# A nanobody against a Duncaniella nucleotidyltransferase domain

The starting design is a 117-residue nanobody (VHH) that sits against a largely helical surface of its target, a nucleotidyltransferase domain-containing protein from Duncaniella. All structures here are predicted, and every binding outcome is inferred from them, never measured.

Target sequence: MDTINVINLIIREASRLLPKGAKVILFGSRARGTAQENSDWDILILLNKEKRTVEDLDDYGFPFRQLGWDINQEINPIVSTFRDMASGKHSNPLYYNIANEGITIWG

Starting design: QVQLVESGGGLVQAGDSLRLSCAASGRNFNAYFAGWFRQAPGKERERVASIRWSSGITDYADSVKGRFTISRDNAKRTLYLQMNTLKPEDTAVYYCAATDETLKEYWGQGTQVTVSS

Predicted complex (target, then binder):
Amino acid sequence: MDTINVINLIIREASRLLPKGAKVILFGSRARGTAQENSDWDILILLNKEKRTVEDLDDYGFPFRQLGWDINQEINPIVSTFRDMASGKHSNPLYYNIANEGITIWG
Amino acid sequence: QVQLVESGGGLVQAGDSLRLSCAASGRNFNAYFAGWFRQAPGKERERVASIRWSSGITDYADSVKGRFTISRDNAKRTLYLQMNTLKPEDTAVYYCAATDETLKEYWGQGTQVTVSS
């Protein structure tokens, strides 16, 4: 399955599931342009709320994991909030890398 | 470190039942999602069943609906797959998978299920 098809499937799932104000950011090797055929799809899902809950993992993270399983692609979703990313971008290596290389693909 | 270990596989005849178990080794692993997968020789791995850990909502591949049941025991931190009315096409290595609260994925080593005609 080619890169454009996978991105389009992620975007479709985001449109079906995510609440207004959310954002999906592609990061990692797929965003850097260094990906190989079997490289993971790393995505950050940002919610417009104060704190992430267990229900948020079920509702907004799990469907992307299941999408990856169903299309035989490794999709690694991370669910967070705009607040957490803003507060951790200078001290959290993950958020620092996403700020430098992330590509907003939805929202 | 979290390790998932499957058990309960074996050789059975068509029409038989088997119950697979998946246990997490290590400390206090909180699974937020869990599933069973299988891979037959020369085929890609496919999802058989999944269960959302917090809600208990289940989902099944069409090929096993009505025959297989996924369940969990939170006290024992154990995932189960009850497989009824087994068919030769169910022959595969069966894997369990789970995620933690960051959606990081953990996989077992697999258990062989062989269904003879």

Numbering runs sequentially along each chain, without an antibody scheme. In the binder's CDR1, Y32 rests on target V54, and F33 on target F62 and W69. In CDR2, R52 lies against target D58 and F62 and hydrogen-bonds to the D58 backbone, while S54 also hydrogen-bonds to D58. In CDR3, L103 meets target L57, G61 and P77 and makes a backbone hydrogen bond to target R65. Binder E105 forms a salt bridge with that arginine and a hydrogen bond to target W69.

The framework takes part too. Its F37 leans on target W69, its E44 hydrogen-bonds to target N72, and its R47 lies along target Q66 and W69 while pairing with target D70. This is the first working design, meaning the best so far, on which each variant is built and against which it is judged.

## The three loops around target D58, F62 and R65

The first variant carries R52L, S54D, L103V and E105A, and its predicted affinity worsens. It cannot be placed reliably on the target, so its new contacts are unknown. The edits remove the side chains bonding to target D58 and R65 and put an acid where it would face D58, any of which could contribute.

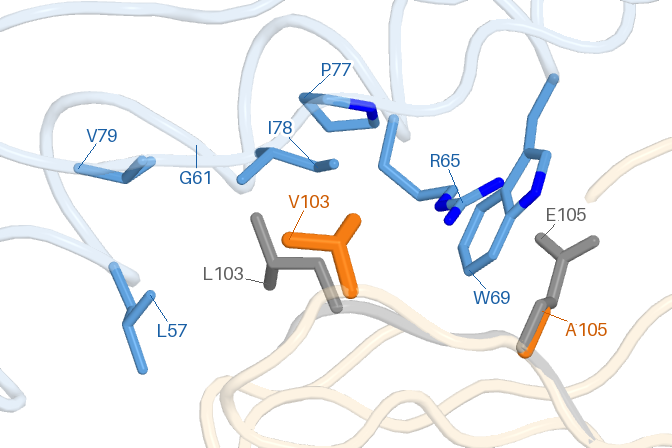
L103V and E105A, laid onto the earlier pose near target L57, R65, W69 and P77, with old side chains gray, new ones orange and target residues blue. The close-ups each come from a single predicted structure, whose polar contacts are dashed; some don't hold up in repeat predictions, and the text doesn't count them.

Were the binder to take on R52L alone, the expected result would be a loss of binding. Again no dependable pose emerges. Leucine cannot replace arginine's hydrogen bond to the target D58 backbone, which suggests that the interface, as it stands, relies on that arginine.

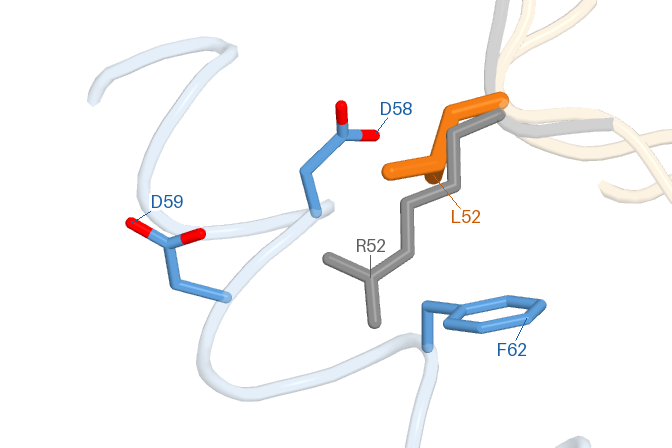
R52L, laid onto the earlier pose beside target D58, D59 and F62.

Y32R, F33L, S54R and T99I on the binder send predicted binding far up. Binder R32 leaves target V54 for a salt bridge with D58 and contact with F62. Binder R54 replaces serine's hydrogen bond with salt bridges to target E55 and D58. Binder L33 keeps target F62 and W69 and adds R65 and Q66, while binder I99 settles against target F62, R65 and W69, where threonine only grazed R65.

Nearby, binder S50 gains target W69 and binder R52 gains target P63, though the hydrogen bonds from binder E44 to target N72 and from R52 to the D58 backbone disappear. Positive charges facing acids and aliphatic side chains facing aromatic rings plausibly explain the gain, but no single edit can be credited. All four enter the working design.

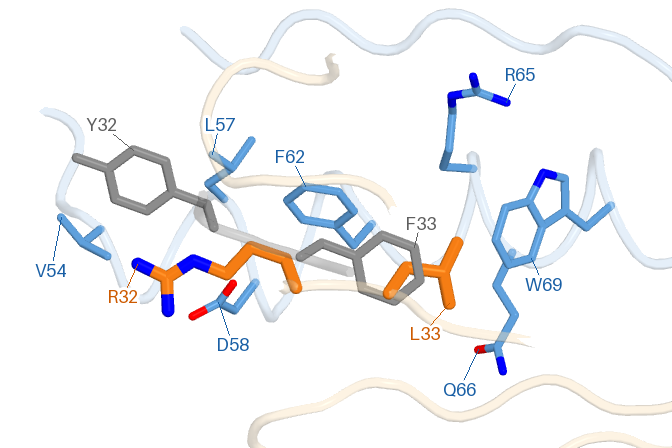
F33L and Y32R with target V54, D58, F62, R65, Q66 and W69.

The binder with R54Y, L103I and E105S is predicted to underperform the working design by a wide margin. Its position on the target becomes uncertain. Tyrosine cannot keep the salt bridges to target E55 and D58, nor serine the one to target R65, and isoleucine reshapes a side chain now resting on target F62. Lost charge pairing is a reasonable suspect, and the edits are dropped.

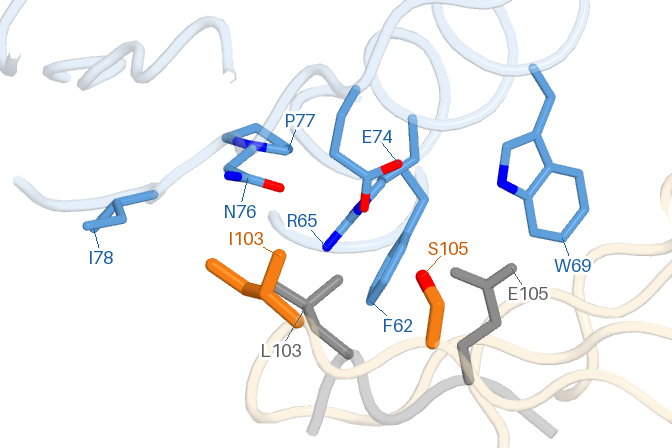
L103I and E105S near target F62, R65, W69 and P77.

After L103M, the binder shows a computed gain in affinity. Leucine at this stage touches only target F62, whereas methionine reaches R65 and P77 as well. Its longer, flexible, unbranched chain probably follows this surface more closely. M103 is carried forward.

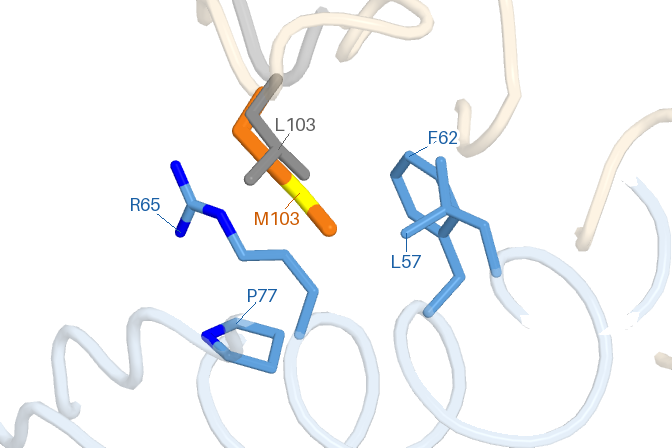
L103M with target L57, F62, R65 and P77.

## Around target F62 and Q66

With R52Y, E101D and K104R, modelled affinity worsens. Binder R52 has been lying across target F62, P63 and Q66 and hydrogen-bonding to Q66, and tyrosine retains only F62. Binder position 101 remains marginal, and 104 has no lasting contact either way. Binder M103 also loses target P77. The shrunken contact at 52 is the most visible explanation, though it is not isolated, and the working design stands.

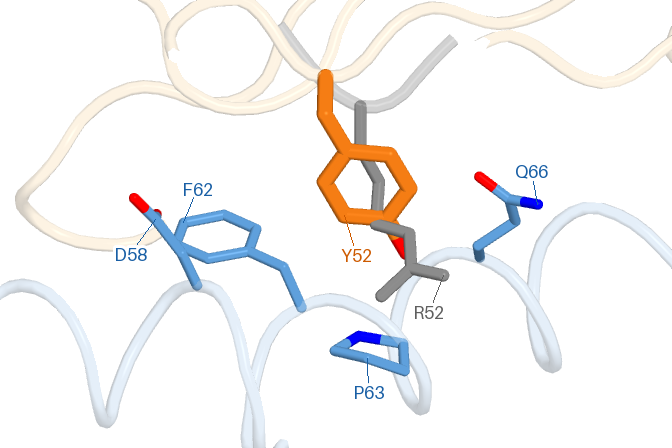
R52Y beside target D58, F62, P63 and Q66.

Were the binder to adopt R54G, I99Y and D100Y, the predicted result would be a large loss of binding. Glycine gives up the salt bridges to target E55 and D58. Binder Y99 keeps target F62 and R65 but exchanges W69 for P77, and binder position 100 still only brushes target F62. Hydrogen bonds gained elsewhere apparently cannot compensate, so none of these edits is kept.

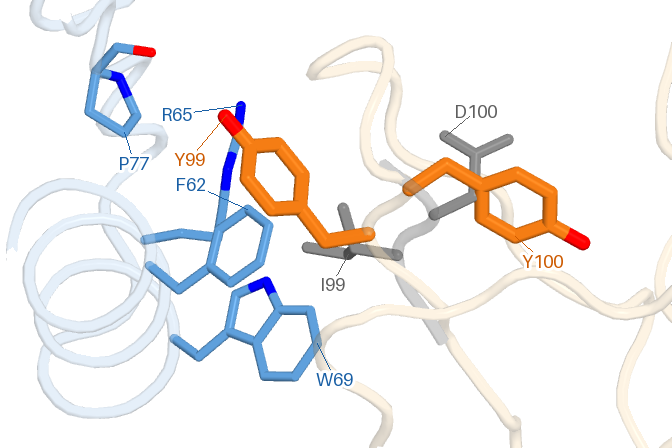
I99Y and D100Y with target F62, R65, W69 and P77.

N30S, A34M, R52Y and I57S on the binder bring computed binding far down. Binder Y52 touches target F62 and Q66 but lacks arginine's P63 contact and Q66 hydrogen bond. Binder S57 loses a faint touch on target Q66, while positions 30 and 34 change little. The unedited binder L33 also slips off target F62 and R65, suggesting a wider loosening of the central contacts. The variant is set aside.

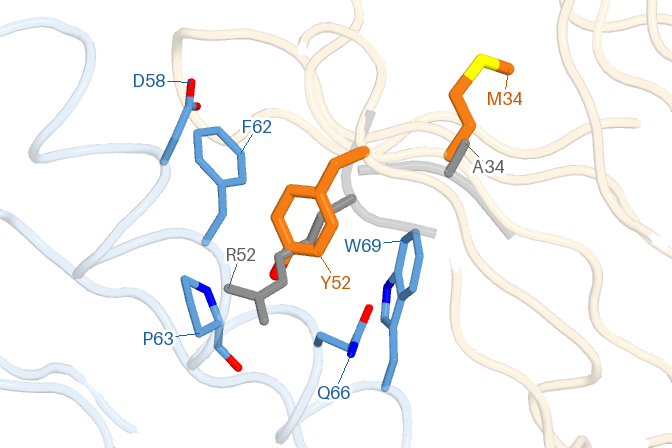
R52Y and A34M with target F62, P63, Q66 and W69.

## CDR1 and CDR2 along the target helices

The binder with A31I roughly matches the working design in predicted affinity. Neither side chain makes a lasting target contact, so the added bulk seems to have nothing to engage. Binder R47 picks up target W69 without evident benefit, and A31 stays.

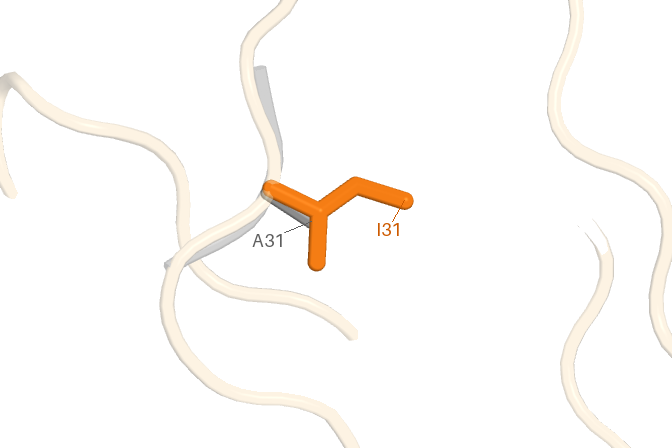
A31I, with no target residue near enough to draw.

After R32N, the binder is expected to lose affinity. Asparagine still touches target F62, but the salt bridge to target D58 becomes a neutral side chain's hydrogen bond. Because this edit comes alone and no other contacts shift, it is good evidence that the charge pairing matters. R32 stays.

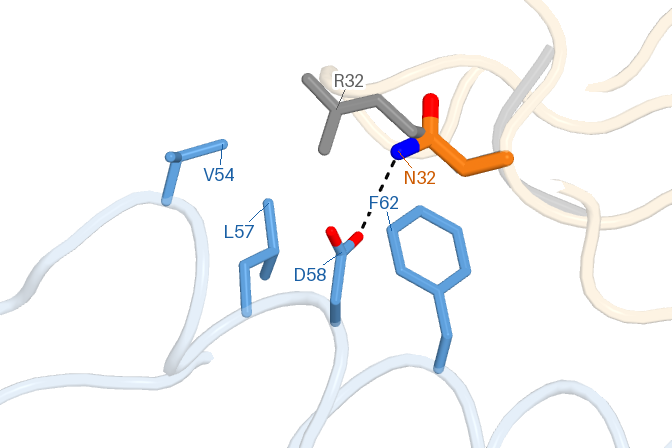
R32N beside target V54, L57, D58 and F62.

The next variant carries R52N, and predicted affinity worsens. The shorter asparagine only skims target F62, P63 and Q66, which arginine covers. Binder L33 loses target F62 and binder R54 loses its bridge to target E55, despite new hydrogen bonds elsewhere to target D70. Position 52 appears to need enough reach and nonpolar surface to cover this patch, so R52 remains.

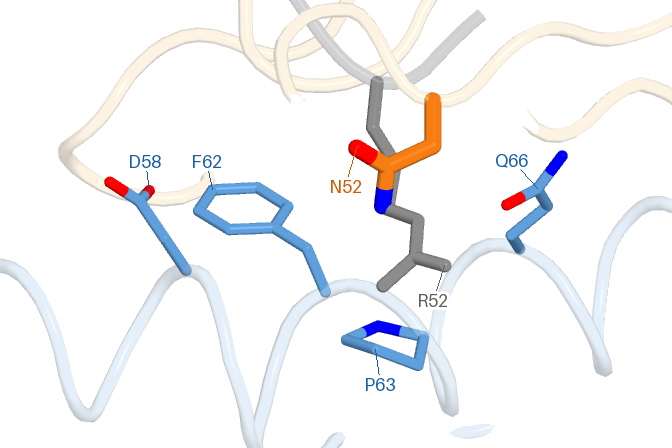
R52N beside target D58, F62, P63 and Q66.

Were the binder to take on L33Y, R52S, R54L and A97I, the modelled result would be a large loss of binding. No trustworthy pose is found. Binder positions 33 and 97 both adjoin target W69, so enlarging them may crowd it, while serine shortens 52 and leucine removes the charge at 54. These causes cannot be separated, and the working design is unchanged.

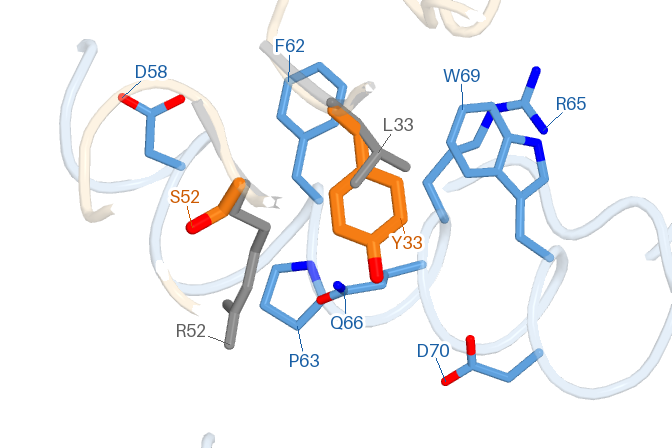
L33Y and R52S, laid onto the earlier pose near target F62, P63, Q66 and W69.

A34W on the binder moves predicted binding up. Tryptophan, like alanine, only grazes target W69, so direct contact does not explain the gain. The effect may be indirect: binder R54 switches a salt bridge from target E55 to target D59, and binder E105 regains its hydrogen bond to target W69. W34 joins the working design.

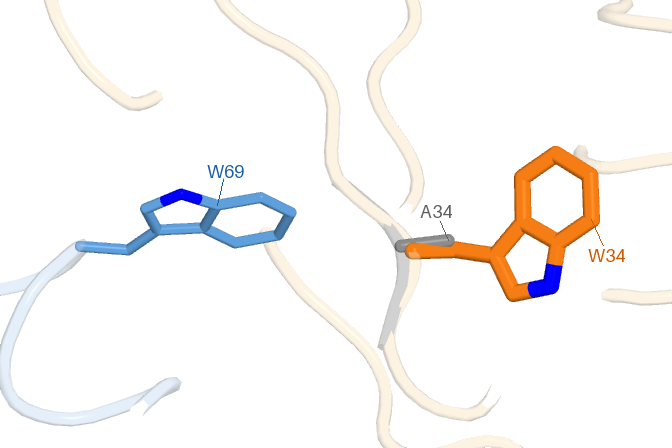
A34W beside target W69.

The binder with R52L, W53K and I57R is predicted to outbind the working design. Binder L52 preserves contact with target F62, P63 and Q66, without the hydrogen bond, and position 53 has no steady partner before or after. Binder R57 keeps isoleucine's backbone hydrogen bond to target Q66. It adds a salt bridge to target E13 and hydrogen bonds to Q66 and the P63 backbone, although it approaches the like-charged target R16. Meanwhile binder L33 loses target F62, and binder R54 its bridge to target D58.

R52L alone lowers predicted binding in the starting design, so context matters. Here leucine may suffice within a better-supported interface, or R57 may outweigh its cost. All three edits are carried forward.

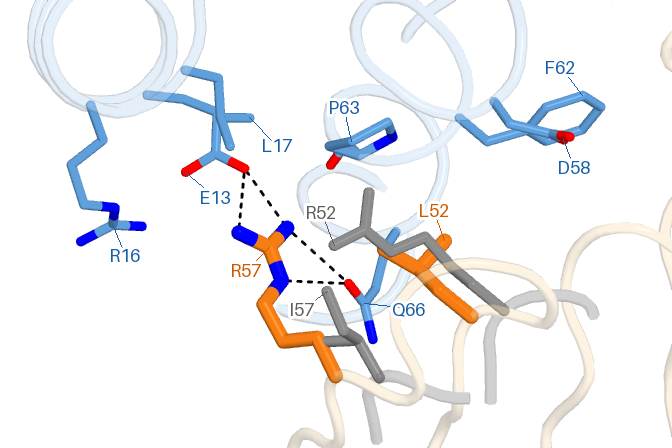
R52L and I57R with target E13, R16, F62, P63 and Q66.

## The loops beside target F62 and W69

After D100S, computed affinity is about level with the working design. Both side chains merely brush target F62, which fits a position that contributes little. Binder M103 loses target P77 and binder E105 its hydrogen bond to target W69, with no clear penalty. D100 stays.

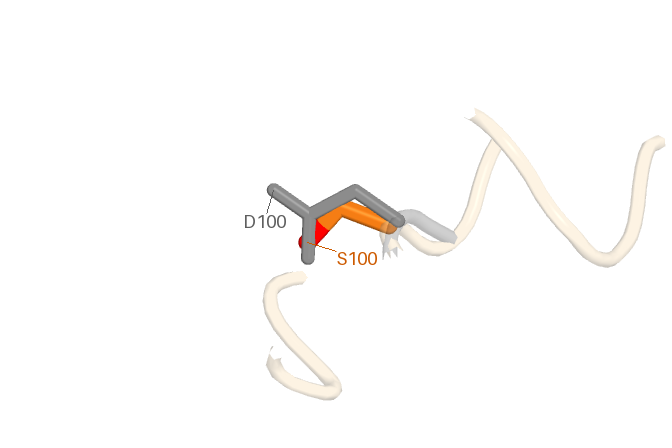
D100S, with no target residue close enough to show.

With R32K, L33G, G35D and I51S, predicted affinity worsens greatly. The complex has no reliable arrangement, so only the old contacts offer clues. Glycine removes the side chain lying on target R65, Q66 and W69, and aspartate puts a charge near that tryptophan. Lysine may pair differently with target D58, and serine at binder position 51 may weaken the nanobody's core. The edits are discarded.

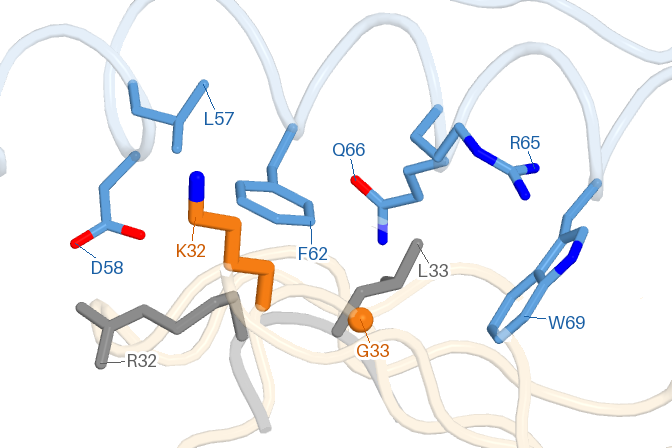
R32K and L33G, laid onto the earlier pose near target D58, F62, R65, Q66 and W69.

## The whole interface

The best design overall carries Y32R, F33L, A34W, R52L, W53K, S54R, I57R, T99I and L103M. It is predicted to bind far better than the start, with a confidently modelled interface.

Final design: QVQLVESGGGLVQAGDSLRLSCAASGRNFNARLWGWFRQAPGKERERVASILKRSGRTDYADSVKGRFTISRDNAKRTLYLQMNTLKPEDTAVYYCAAIDETMKEYWGQGTQVTVSS

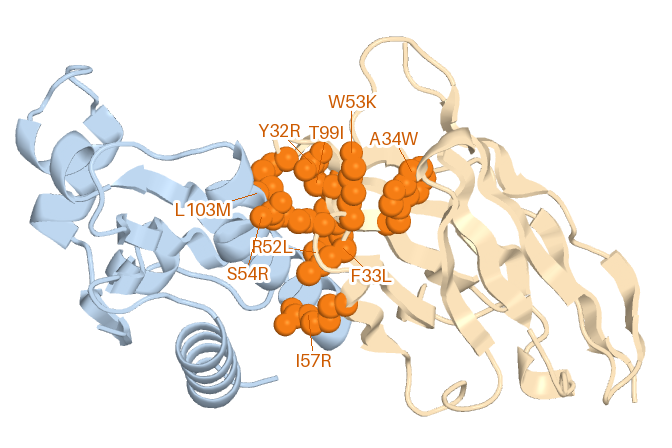
The whole final complex, with the target pale blue, the binder pale orange and side chains that differ from the start as orange spheres.

The predictions favor a nonpolar center over target F62, W69 and the stem of R65. Binder L33, I99 and M103 supply it, with methionine extending to target P77, while binder F37, S50 and A97 surround target W69. Tryptophan is favored at binder position 34, apparently indirectly. Binder position 52 does best covering target F62, P63 and Q66 together, as arginine does, or as leucine does in the company of K53 and R57.

Around that center, the predictions favor complementary charges. Binder arginines at 32, 54, 57 and 47 face target D58, the E55/D58/D59 cluster, E13 and D70 respectively, and binder E105 faces target R65. Of these pairings, only the one at 32 is tested alone.

They disfavor asparagine at binder position 32 or 52, as well as combinations that remove the positive charge at 54, put tyrosine at 52, or replace L33 with glycine or tyrosine. The peripheral edits at binder positions 31 and 100 make little predicted difference.